The target is the GIY-YIG domain-containing protein, or possibly one domain of it, and the binder is a nanobody; residues in both are numbered sequentially along the chains shown.

Target sequence: MHYVYVLECADGSLYTGYTTDVERRVREHDAGEGAKYTRGRTPVELRHTEAYETKSAAMSREYEIKQFSRARKERLIE

Starting nanobody, the first parent sequence: QVQLVESGGGLVQVGGSLRLSCVVSGSVSSLNTMGWYRQAPGKRREMVADILVDGTALYAGSVKGRFTISRDNAKKTSYLQMNNVKPEDTGVYYCRLSGPEVYWGQGTQVTVSS

A model of the two together, with the target as the first chain:
């Protein structure tokens, strides 16, 4: 199963990513081993997930969410 | 239209147990992450537990080891088993269906009394 997820970082910023293992990926971000963007912004909080049967569907959605304004992303995580 | 209906809330004594249920009704294209959130008066809603499509459960640190989330996809239902409850567990518990569209239940009150 392929997941798109949204994290809230310690400074309130939002990070969108793709993974096949949500629990592992969140632990990596919290340890500062996830993405460059999140390293100085830990701890992170998982705010949203979406599941897809294919990698291409998940990555297409990840790209779409990354294009959203802050206000639009907040509607996903409310 | 999609509705999420919580049940099982109520009064429970410190150290006791309570089981919440959330039934998804209406047409959804597919079930996705099912979650439980809670809100105490004057506080922001916080995540309690999520259960992913593959059955992986994720917990807030404050409930880990005491609460268990599970799901029954055939019944479109998620469950939150609350054990060894504490006064700080008091609040309104909301179920959430995560996906391209997000759905919330109306909430069920849980009150922990000494």
């Amino acid at each position: 199963m392929h997941y798109v997820y949204v994290l809230e970082c310690a400074d309130g910023s939002l990070y969108t990513g793709y993974t096949t293992d949500v629990e592992r990926r969140v632990r990596e971000h919290d340890a500062g081993e996830g993405a460059k963007y999140t390293r100085g912004r830990t701890p992170v909080e998982l705010r949203h997930t979406e599941a897809y049967e294919t990698k291409s569907a998940a990555m297409s959605r990840e790209y779409e969410i990354k294009q959203f304004s802050r206000a639009r992303k907040e509607r996903l995580i409310e | 239209q999609v509705q999420l209906v919580e049940s099982g809330g109520g009064l429970v004594q410190v150290g006791g147990s309570l089981r919440l249920s959330c039934v998804v009704s209406g047409s959804v294209s597919s079930l996705n992450t099912m979650g439980w959130y809670r809100q105490a008066p004057g506080k922001r809603r916080e995540m309690v537990a999520d259960i992913l499509v593959d059955g992986t459960a994720l917990y807030a640190g404050s409930v880990k080891g005491r609460f268990t989330i599970s799901r029954d996809n055939a019944k479109k239902t998620s469950y939150l088993q609350m054990n060894n409850v504490k006064p700080e567990d008091t609040g309104v518990y909301y179920c959430r269906l995560s996906g391209p569209e997000v759905y919330w239940g109306q909430g069920t009150q849980v009150t922990v009394s000494s």

Everything reported here about structure and binding is computed, read from a model's own score for the interface, and none of it has been measured.

The first candidate carries one substitution in CDR2, p.Val53Pro. Its predicted binding is weaker, so the parent sequence stays as it is. In the parent, Val53 lies against Ala51 on a strand of the target. For the proline version the model offers no placement it trusts, so its contacts cannot be read. Both side chains are nonpolar, and the lost contact alone does not explain the result.

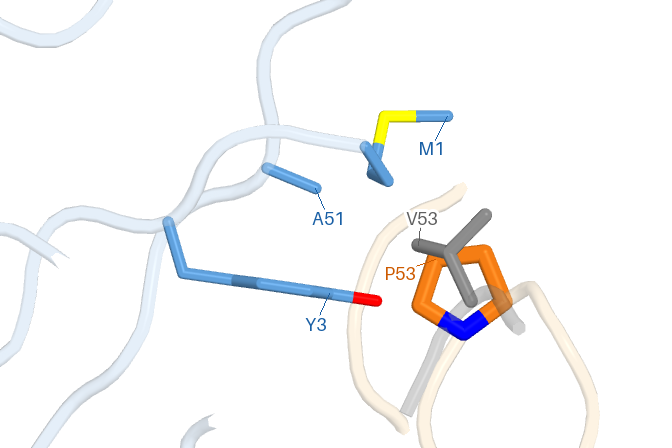
Close-up of p.Val53Pro laid onto the parent's pose, with the old side chain in gray, the new one in orange and target residues Met1, Tyr3 and Ala51 in blue. These views use one predicted model apiece and draw its polar contacts as dashes; the text counts only contacts that most of the models share.

The next candidate combines p.Asp54Gly and p.Leu58Arg in CDR2 with p.Gly99Ala in CDR3. By the score it is far inferior, and the parent sequence is kept. Asp54 only grazes the target's Tyr3, Leu58 rests on Glu23 in a helix, and the backbone of Gly99 hydrogen-bonds to His48. None of these can be followed into the new version, whose pose is uncertain. An arginine near Glu23 might look attractive on charge, but the three changes came together and the fault cannot be assigned.

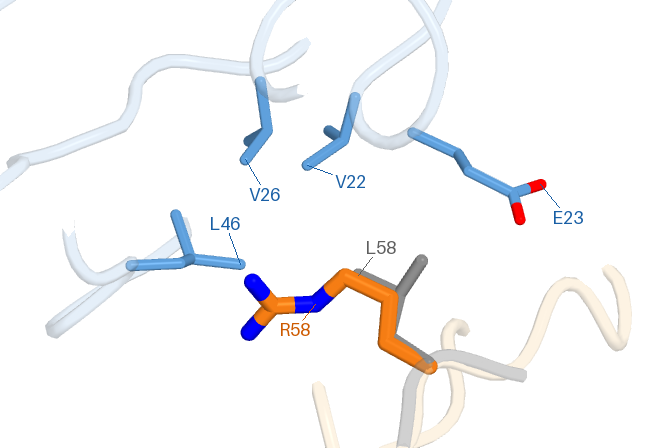
Close-up of p.Leu58Arg laid onto the parent's pose, with target residues Val22, Glu23, Val26 and Leu46.

A single CDR1 substitution follows, p.Asn32Val. It is predicted to impair binding severely and is not carried forward. Asn32 sits over the target strand, touching Glu50 and Ala51, and its side chain hydrogen-bonds to the backbone of Ala51. Valine is of similar size but cannot make a side-chain hydrogen bond, which probably accounts for some of the loss. The model gives no reliable pose to confirm it.

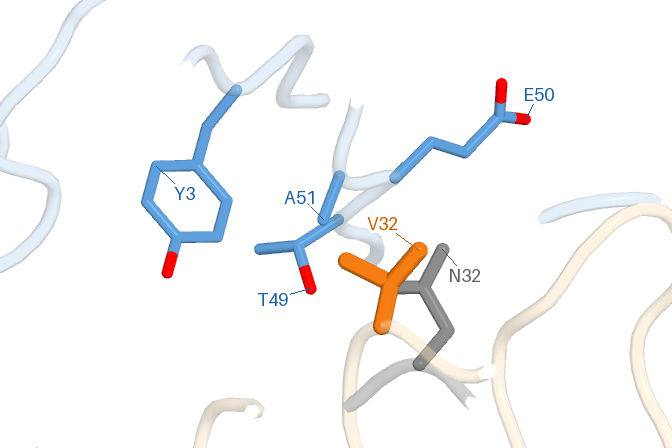
Close-up of p.Asn32Val laid onto the parent's pose, with target residues Tyr3, Thr49, Glu50 and Ala51.

Another candidate brings together p.Asp54Asn in CDR2 and p.Arg96Glu and p.Ser98Gly in CDR3. Predicted binding is far weaker, and the parent sequence stands. Here Arg96 hydrogen-bonds to the target's His48 and to the backbone of Leu76, while Ser98 bonds to His48 and to the backbone of Thr49. Glutamate reverses the charge at 96 and glycine has no side chain to bond with at 98, so the loss of this polar network is a plausible cause, though the substitutions are not separated.

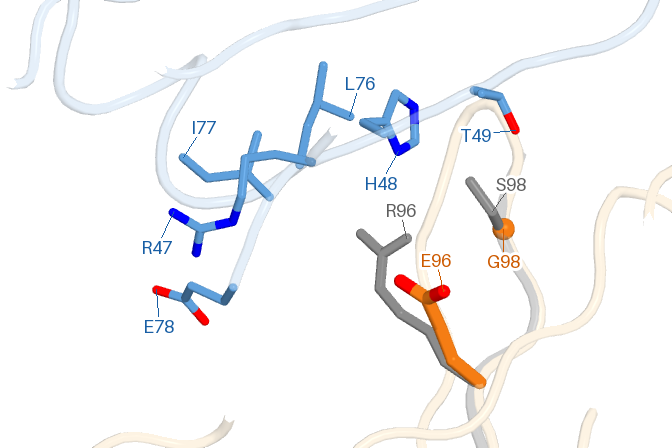
Close-up of p.Arg96Glu and p.Ser98Gly laid onto the parent's pose, with target residues Arg47, His48, Thr49, Leu76, Ile77 and Glu78.

Two CDR3 residues change in the next candidate, p.Ser98Ala and p.Pro100Gly. The pair is predicted to impair binding badly, and neither is retained. Alanine removes the hydroxyl with which Ser98 reaches His48 and the backbone of Thr49; glycine removes the ring that Pro100 lays against the target's Glu50. Either loss could matter, and with no dependable pose for the pair their shares remain unknown.

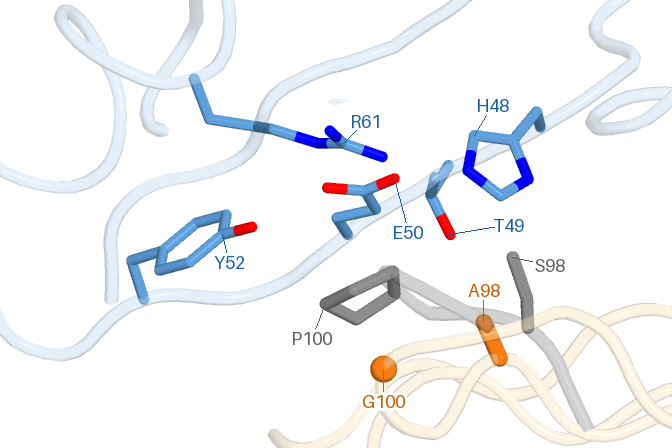
Close-up of p.Pro100Gly and p.Ser98Ala laid onto the parent's pose, with target residues His48, Thr49, Glu50, Tyr52 and Arg61.

The following candidate joins p.Val53Leu in CDR2 to p.Gly99Asn in CDR3. It scores far below the parent sequence, which remains in place. Val53 fits against the small Ala51 of the target, and Gly99 uses its backbone to bond with His48. Leucine is bulkier than valine and may crowd that spot, but asparagine enters at the same time and the model does not commit to a binding mode.

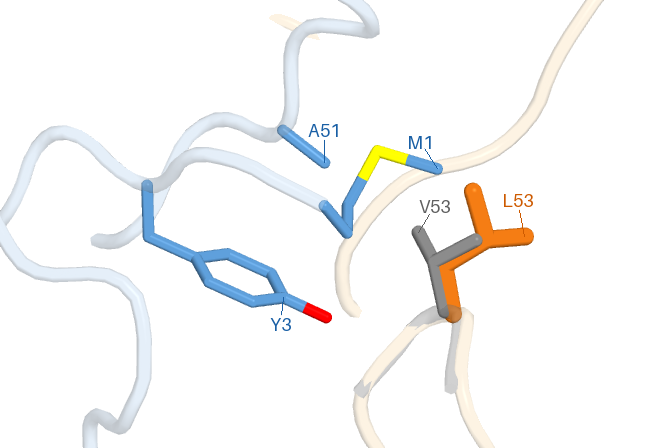
Close-up of p.Val53Leu laid onto the parent's pose, with target residues Met1, Tyr3 and Ala51.

Three CDR3 substitutions come next: p.Arg96Tyr, p.Gly99Asp and p.Val102Ala. Together they make predicted binding far weaker, and the parent sequence is unchanged. Arg96 and Val102 both meet Leu76 in a target helix, the first by a hydrogen bond to its backbone and the second by nonpolar contact, while Gly99 bonds through its backbone to His48. Alanine offers less nonpolar surface than valine, but no part of the damage can be pinned on one position.

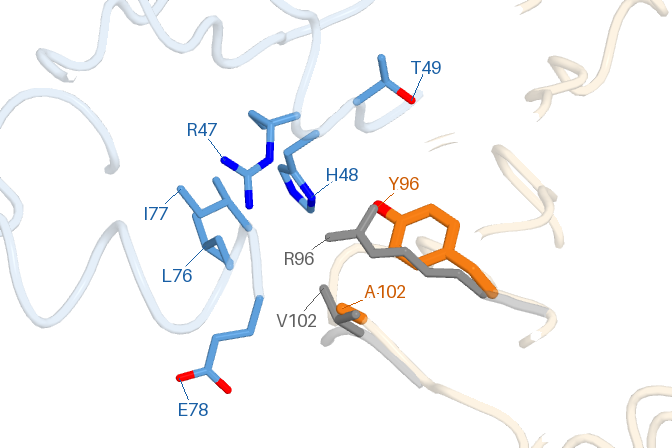
Close-up of p.Arg96Tyr and p.Val102Ala laid onto the parent's pose, with target residues Arg47, His48, Thr49, Leu76, Ile77 and Glu78.

One substitution in each binding loop makes up the next candidate: p.Asn32Tyr, p.Leu58His and p.Pro100His. By the score it is far inferior and is set aside. In the parent, Asn32 holds the backbone of Ala51, Leu58 rests on Glu23 and Pro100 on Glu50, all on the target. The replacements are aromatic and larger than asparagine and proline, so crowding is possible, but the predicted pose is too unsure to show it.

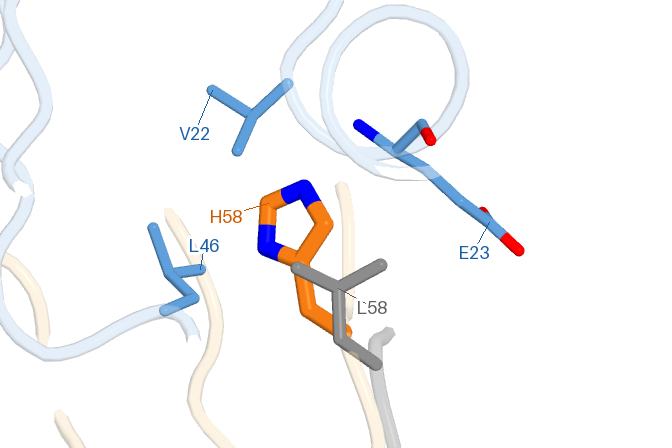
Close-up of p.Leu58His, with target residues Val22, Glu23 and Leu46.

Neighboring CDR3 positions change in the next candidate, p.Ser98Thr and p.Gly99Pro. Predicted binding falls by a large margin, and the parent sequence is retained. Threonine keeps a hydroxyl like that of Ser98, which bonds to the target's His48 and the Thr49 backbone, so lost polarity is not an obvious culprit there. Proline stiffens the chain where the backbone of Gly99 meets His48, and that may be the greater disturbance, although the pair was not tested separately.

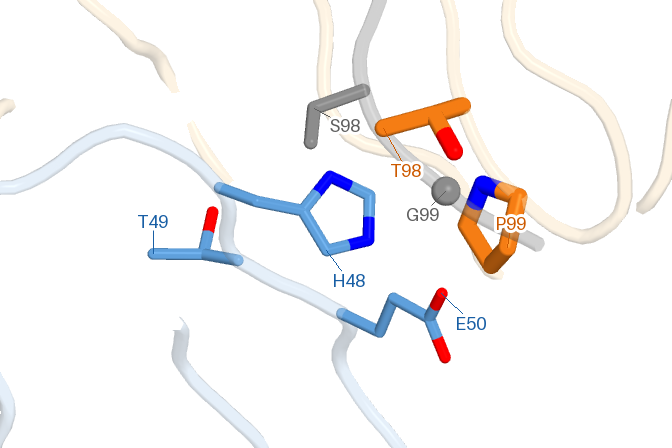
Close-up of p.Ser98Thr and p.Gly99Pro, with target residues His48, Thr49 and Glu50.

Next come p.Leu52Trp in CDR2 and p.Arg96Ser and p.Pro100Glu in CDR3. The combination is predicted to impair binding greatly, and none of it is kept. Leu52 nestles against Tyr3 and Val22 of the target, Arg96 bonds to His48 and the Leu76 backbone, and Pro100 touches Glu50. A glutamate at 100 would bring negative charge toward Glu50, a likely penalty, but one that cannot be told apart from the other two changes.

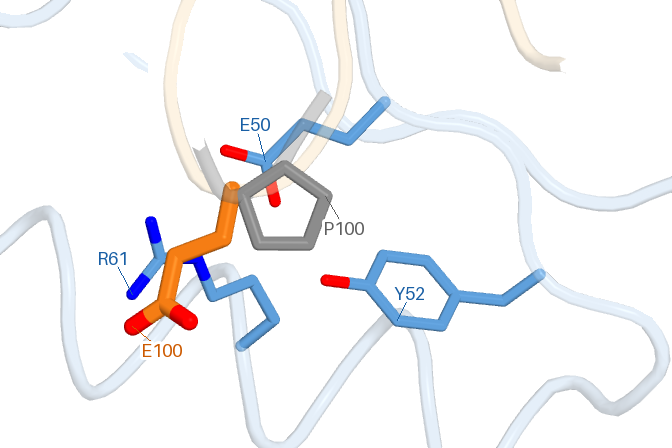
Close-up of p.Pro100Glu laid onto the parent's pose, with target residues Glu50, Tyr52 and Arg61.

A lone CDR1 substitution is then tried, p.Leu31Val. It is far inferior by the score, so Leu31 stays. The contacts do not explain this: Leu31 has no steady partner on the target in the parent, and the valine version yields no trustworthy pose.

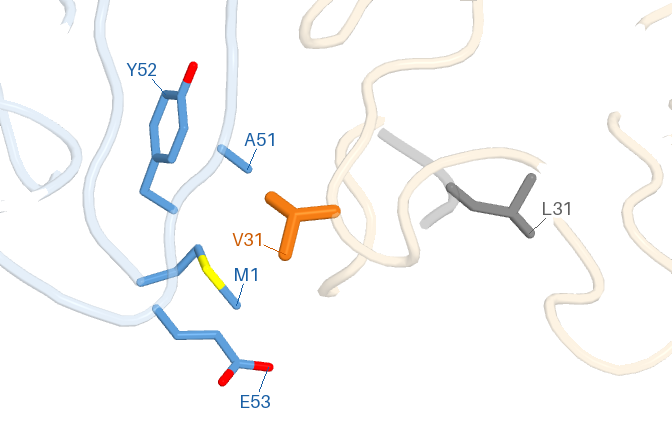
Close-up of p.Leu31Val laid onto the parent's pose, with target residues Met1, Ala51, Tyr52 and Glu53.

The next single substitution is p.Thr56Glu, in CDR2. Predicted binding is far weaker, and the parent sequence is kept. Thr56 sits against the target's Glu23, so glutamate would set two negative charges close together. Their repulsion is the likeliest reason, though the new pose is not clear enough to verify it.

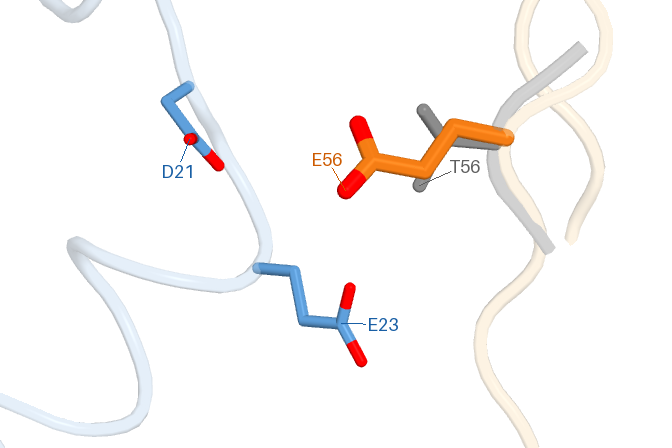
Close-up of p.Thr56Glu laid onto the parent's pose, with target residues Asp21 and Glu23.

The candidate after that spans all three loops, with p.Thr33Val, p.Leu58Phe and p.Ser98Ala. It is predicted to bind far less well than the parent sequence, which does not change. Thr33 hydrogen-bonds to the target's Thr49, Leu58 leans on Glu23, and Ser98 bonds to His48 and the Thr49 backbone. Valine and alanine both give up side-chain hydrogen bonds, which may contribute, but the three effects are entangled.

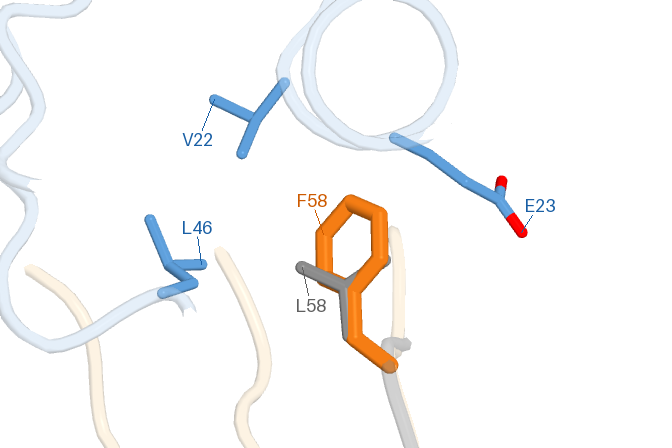
Close-up of p.Leu58Phe laid onto the parent's pose, with target residues Val22, Glu23 and Leu46.

Another three-loop combination pairs p.Thr33Val with p.Asp54Glu and p.Pro100Arg. Predicted binding is far stronger, and all three substitutions pass into a new parent sequence. Val33 now makes nonpolar contact with the target's Thr49 in place of a hydrogen bond. Glu54, one methylene longer than aspartate, hydrogen-bonds to Tyr3 and lies against it. Arg100 leaves Glu50 for a helix, where it forms a salt bridge with Glu64 despite the like charge of nearby Arg61. Elsewhere, Leu31 gains Met1 and Glu53, the backbone of Val53 bonds to Tyr3, and Asn32 loses its contacts with Glu50 and Ala51. The new charge pairing probably helps, but credit cannot be divided among the three.

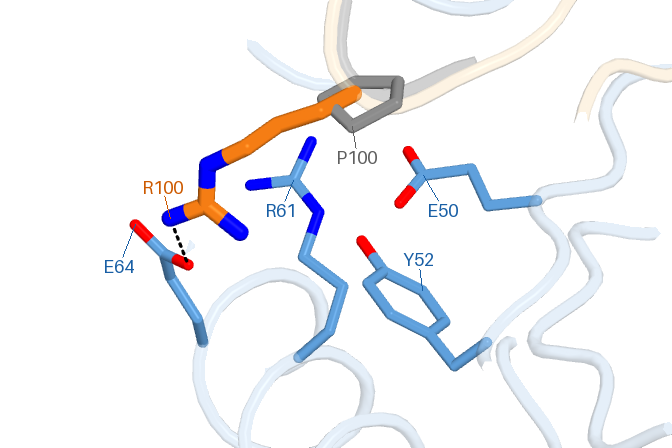
Close-up of p.Pro100Arg, with target residues Glu50, Tyr52, Arg61 and Glu64.

Against this new parent, CDR2 receives p.Val53Thr. The substitution is predicted to impair binding severely and is dropped. The backbone bond from residue 53 to the target's Tyr3 disappears, and Thr53 makes only fleeting contact with Met1, Tyr3 and Ala51. Glu54 also stops resting on Tyr3, and Ser98 loses His48. Threonine is more polar than valine, which may suit this largely nonpolar spot less well.

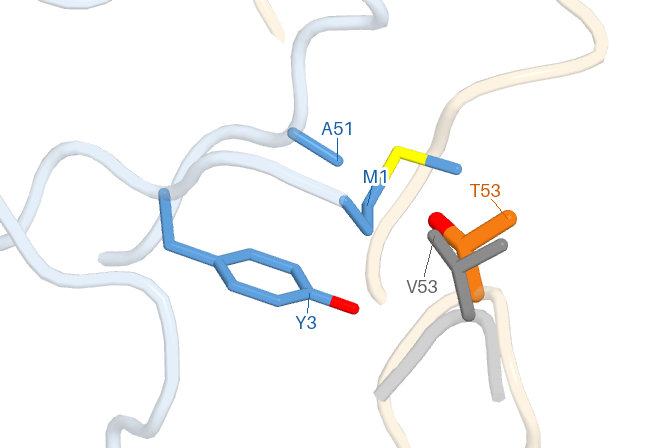
Close-up of p.Val53Thr, with target residues Met1, Tyr3 and Ala51.

CDR3 is altered next by p.Ser98Glu. By the score the result is far inferior, and Ser98 is retained. The nanobody shifts to a different pose, in which Glu98 touches Tyr52, Glu53 and Ala57 and hydrogen-bonds to Thr54 and to the backbone of Glu53 and Thr54. The parent's bonds from Ser98 to His48 and the Thr49 backbone are gone. Glutamate is larger and charged, and probably cannot take serine's place in the original arrangement; its new hydrogen bonds do not make up the difference.

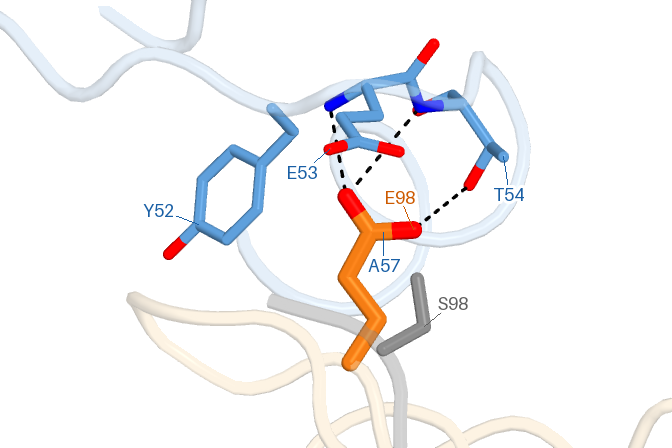
Close-up of p.Ser98Glu, with the old binder laid onto the new pose and target residues Tyr52, Glu53, Thr54 and Ala57.

A single substitution at the start of CDR2 follows, p.Asp50Thr. Predicted binding is stronger, and Thr50 joins the parent sequence. Asp50 had only glancing contact with the target's Leu46 and Thr49, whereas Thr50 settles against Leu46. Exchanging a charged side chain for one with a methyl group plausibly suits that leucine better. The gain comes even though Ser98 no longer bonds to His48.

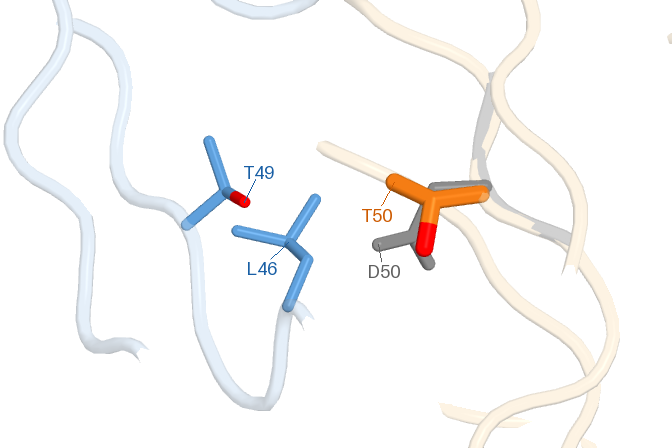
Close-up of p.Asp50Thr, with target residues Leu46 and Thr49.

CDR2 then takes two substitutions at once, p.Val53Pro and p.Leu58Ile. The pair is superior by the score, and both are carried forward. Pro53 rests on the target's Ala51, while the backbone bond from 53 to Tyr3 is lost and Glu54 no longer lies against that tyrosine. Ile58 keeps Val22 and Glu23 and trades Val26 for Leu46. The branched isoleucine may fit this nonpolar patch well, but the test does not separate it from the proline, which did worse alone in the starting sequence.

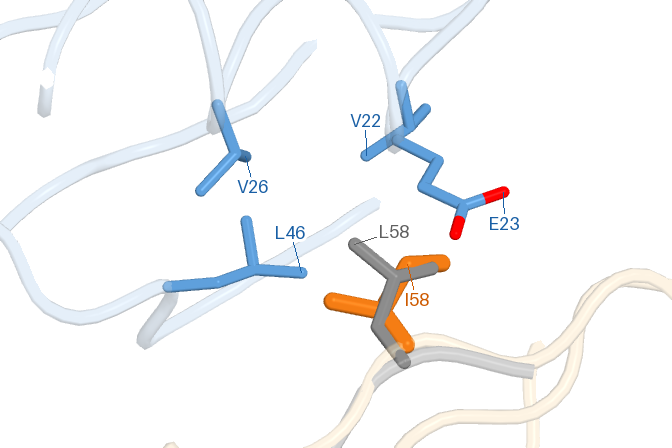
Close-up of p.Leu58Ile, with target residues Val22, Glu23, Val26 and Leu46.

This last parent sequence is the best of the run, with predicted binding far stronger than the start's. It differs by six substitutions: p.Thr33Val, p.Asp50Thr, p.Val53Pro, p.Asp54Glu, p.Leu58Ile and p.Pro100Arg.

Final nanobody sequence: QVQLVESGGGLVQVGGSLRLSCVVSGSVSSLNVMGWYRQAPGKRREMVATILPEGTAIYAGSVKGRFTISRDNAKKTSYLQMNNVKPEDTGVYYCRLSGREVYWGQGTQVTVSS

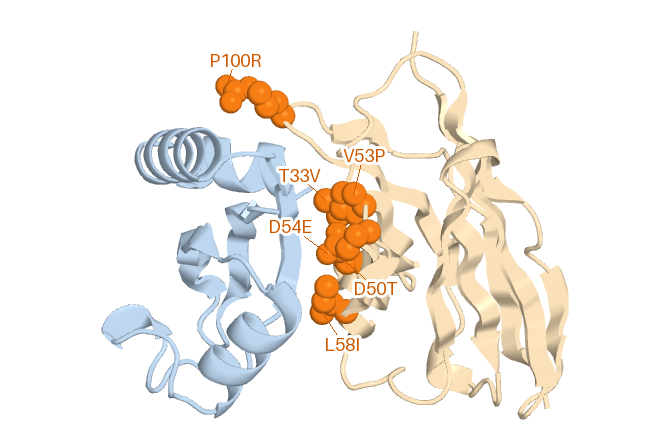
The whole final complex, with the target in pale blue, the nanobody in pale orange and the side chains that differ from the start as orange spheres.

Taken together, the predictions favor a binder that lays compact, mostly nonpolar side chains along the target's strands and the neighboring helix, with a few well-placed polar and charged groups around them. In CDR2, Thr50 against Leu46 is the clearest gain, since it was tested alone. Leu52 belongs with Tyr3 and Val22, and a nonpolar residue at 58 with Val22, Glu23 and Leu46; isoleucine appears in the best design, while arginine, histidine and phenylalanine appear only in failed combinations. Position 53 depends on its surroundings: proline is unfavorable in the starting sequence but acceptable in the later one beside Ile58, and threonine is poor. Glutamate at 54 can reach Tyr3, whereas a glutamate at 56, facing Glu23, is best avoided.

In CDR3, Arg96 serves His48 and the Leu76 backbone, and every combination that replaced it did badly. A small hydroxyl side chain at 98 keeps the Thr49 backbone bond; glutamate there is predicted to be harmful by itself, and the glycine, alanine and threonine versions failed only alongside other changes. Gly99 is prudent to leave alone, with the same reservation. Arginine at 100 can pair with Glu64, although its benefit was never isolated.

In CDR1, Leu31 is worth keeping, since valine alone was costly and leucine later meets Met1, Tyr52 and Glu53. Valine at 33 works in the best design but also appears in a failed one, so its value depends on context. Asn32 mattered in the starting pose, yet it has no listed contact in the final one, so its role there remains open. In the framework, Arg44 contributes a salt bridge with Glu8. Above all, the predictions advise against placing negative charge beside the target's Glu23 and, more tentatively, beside Glu50.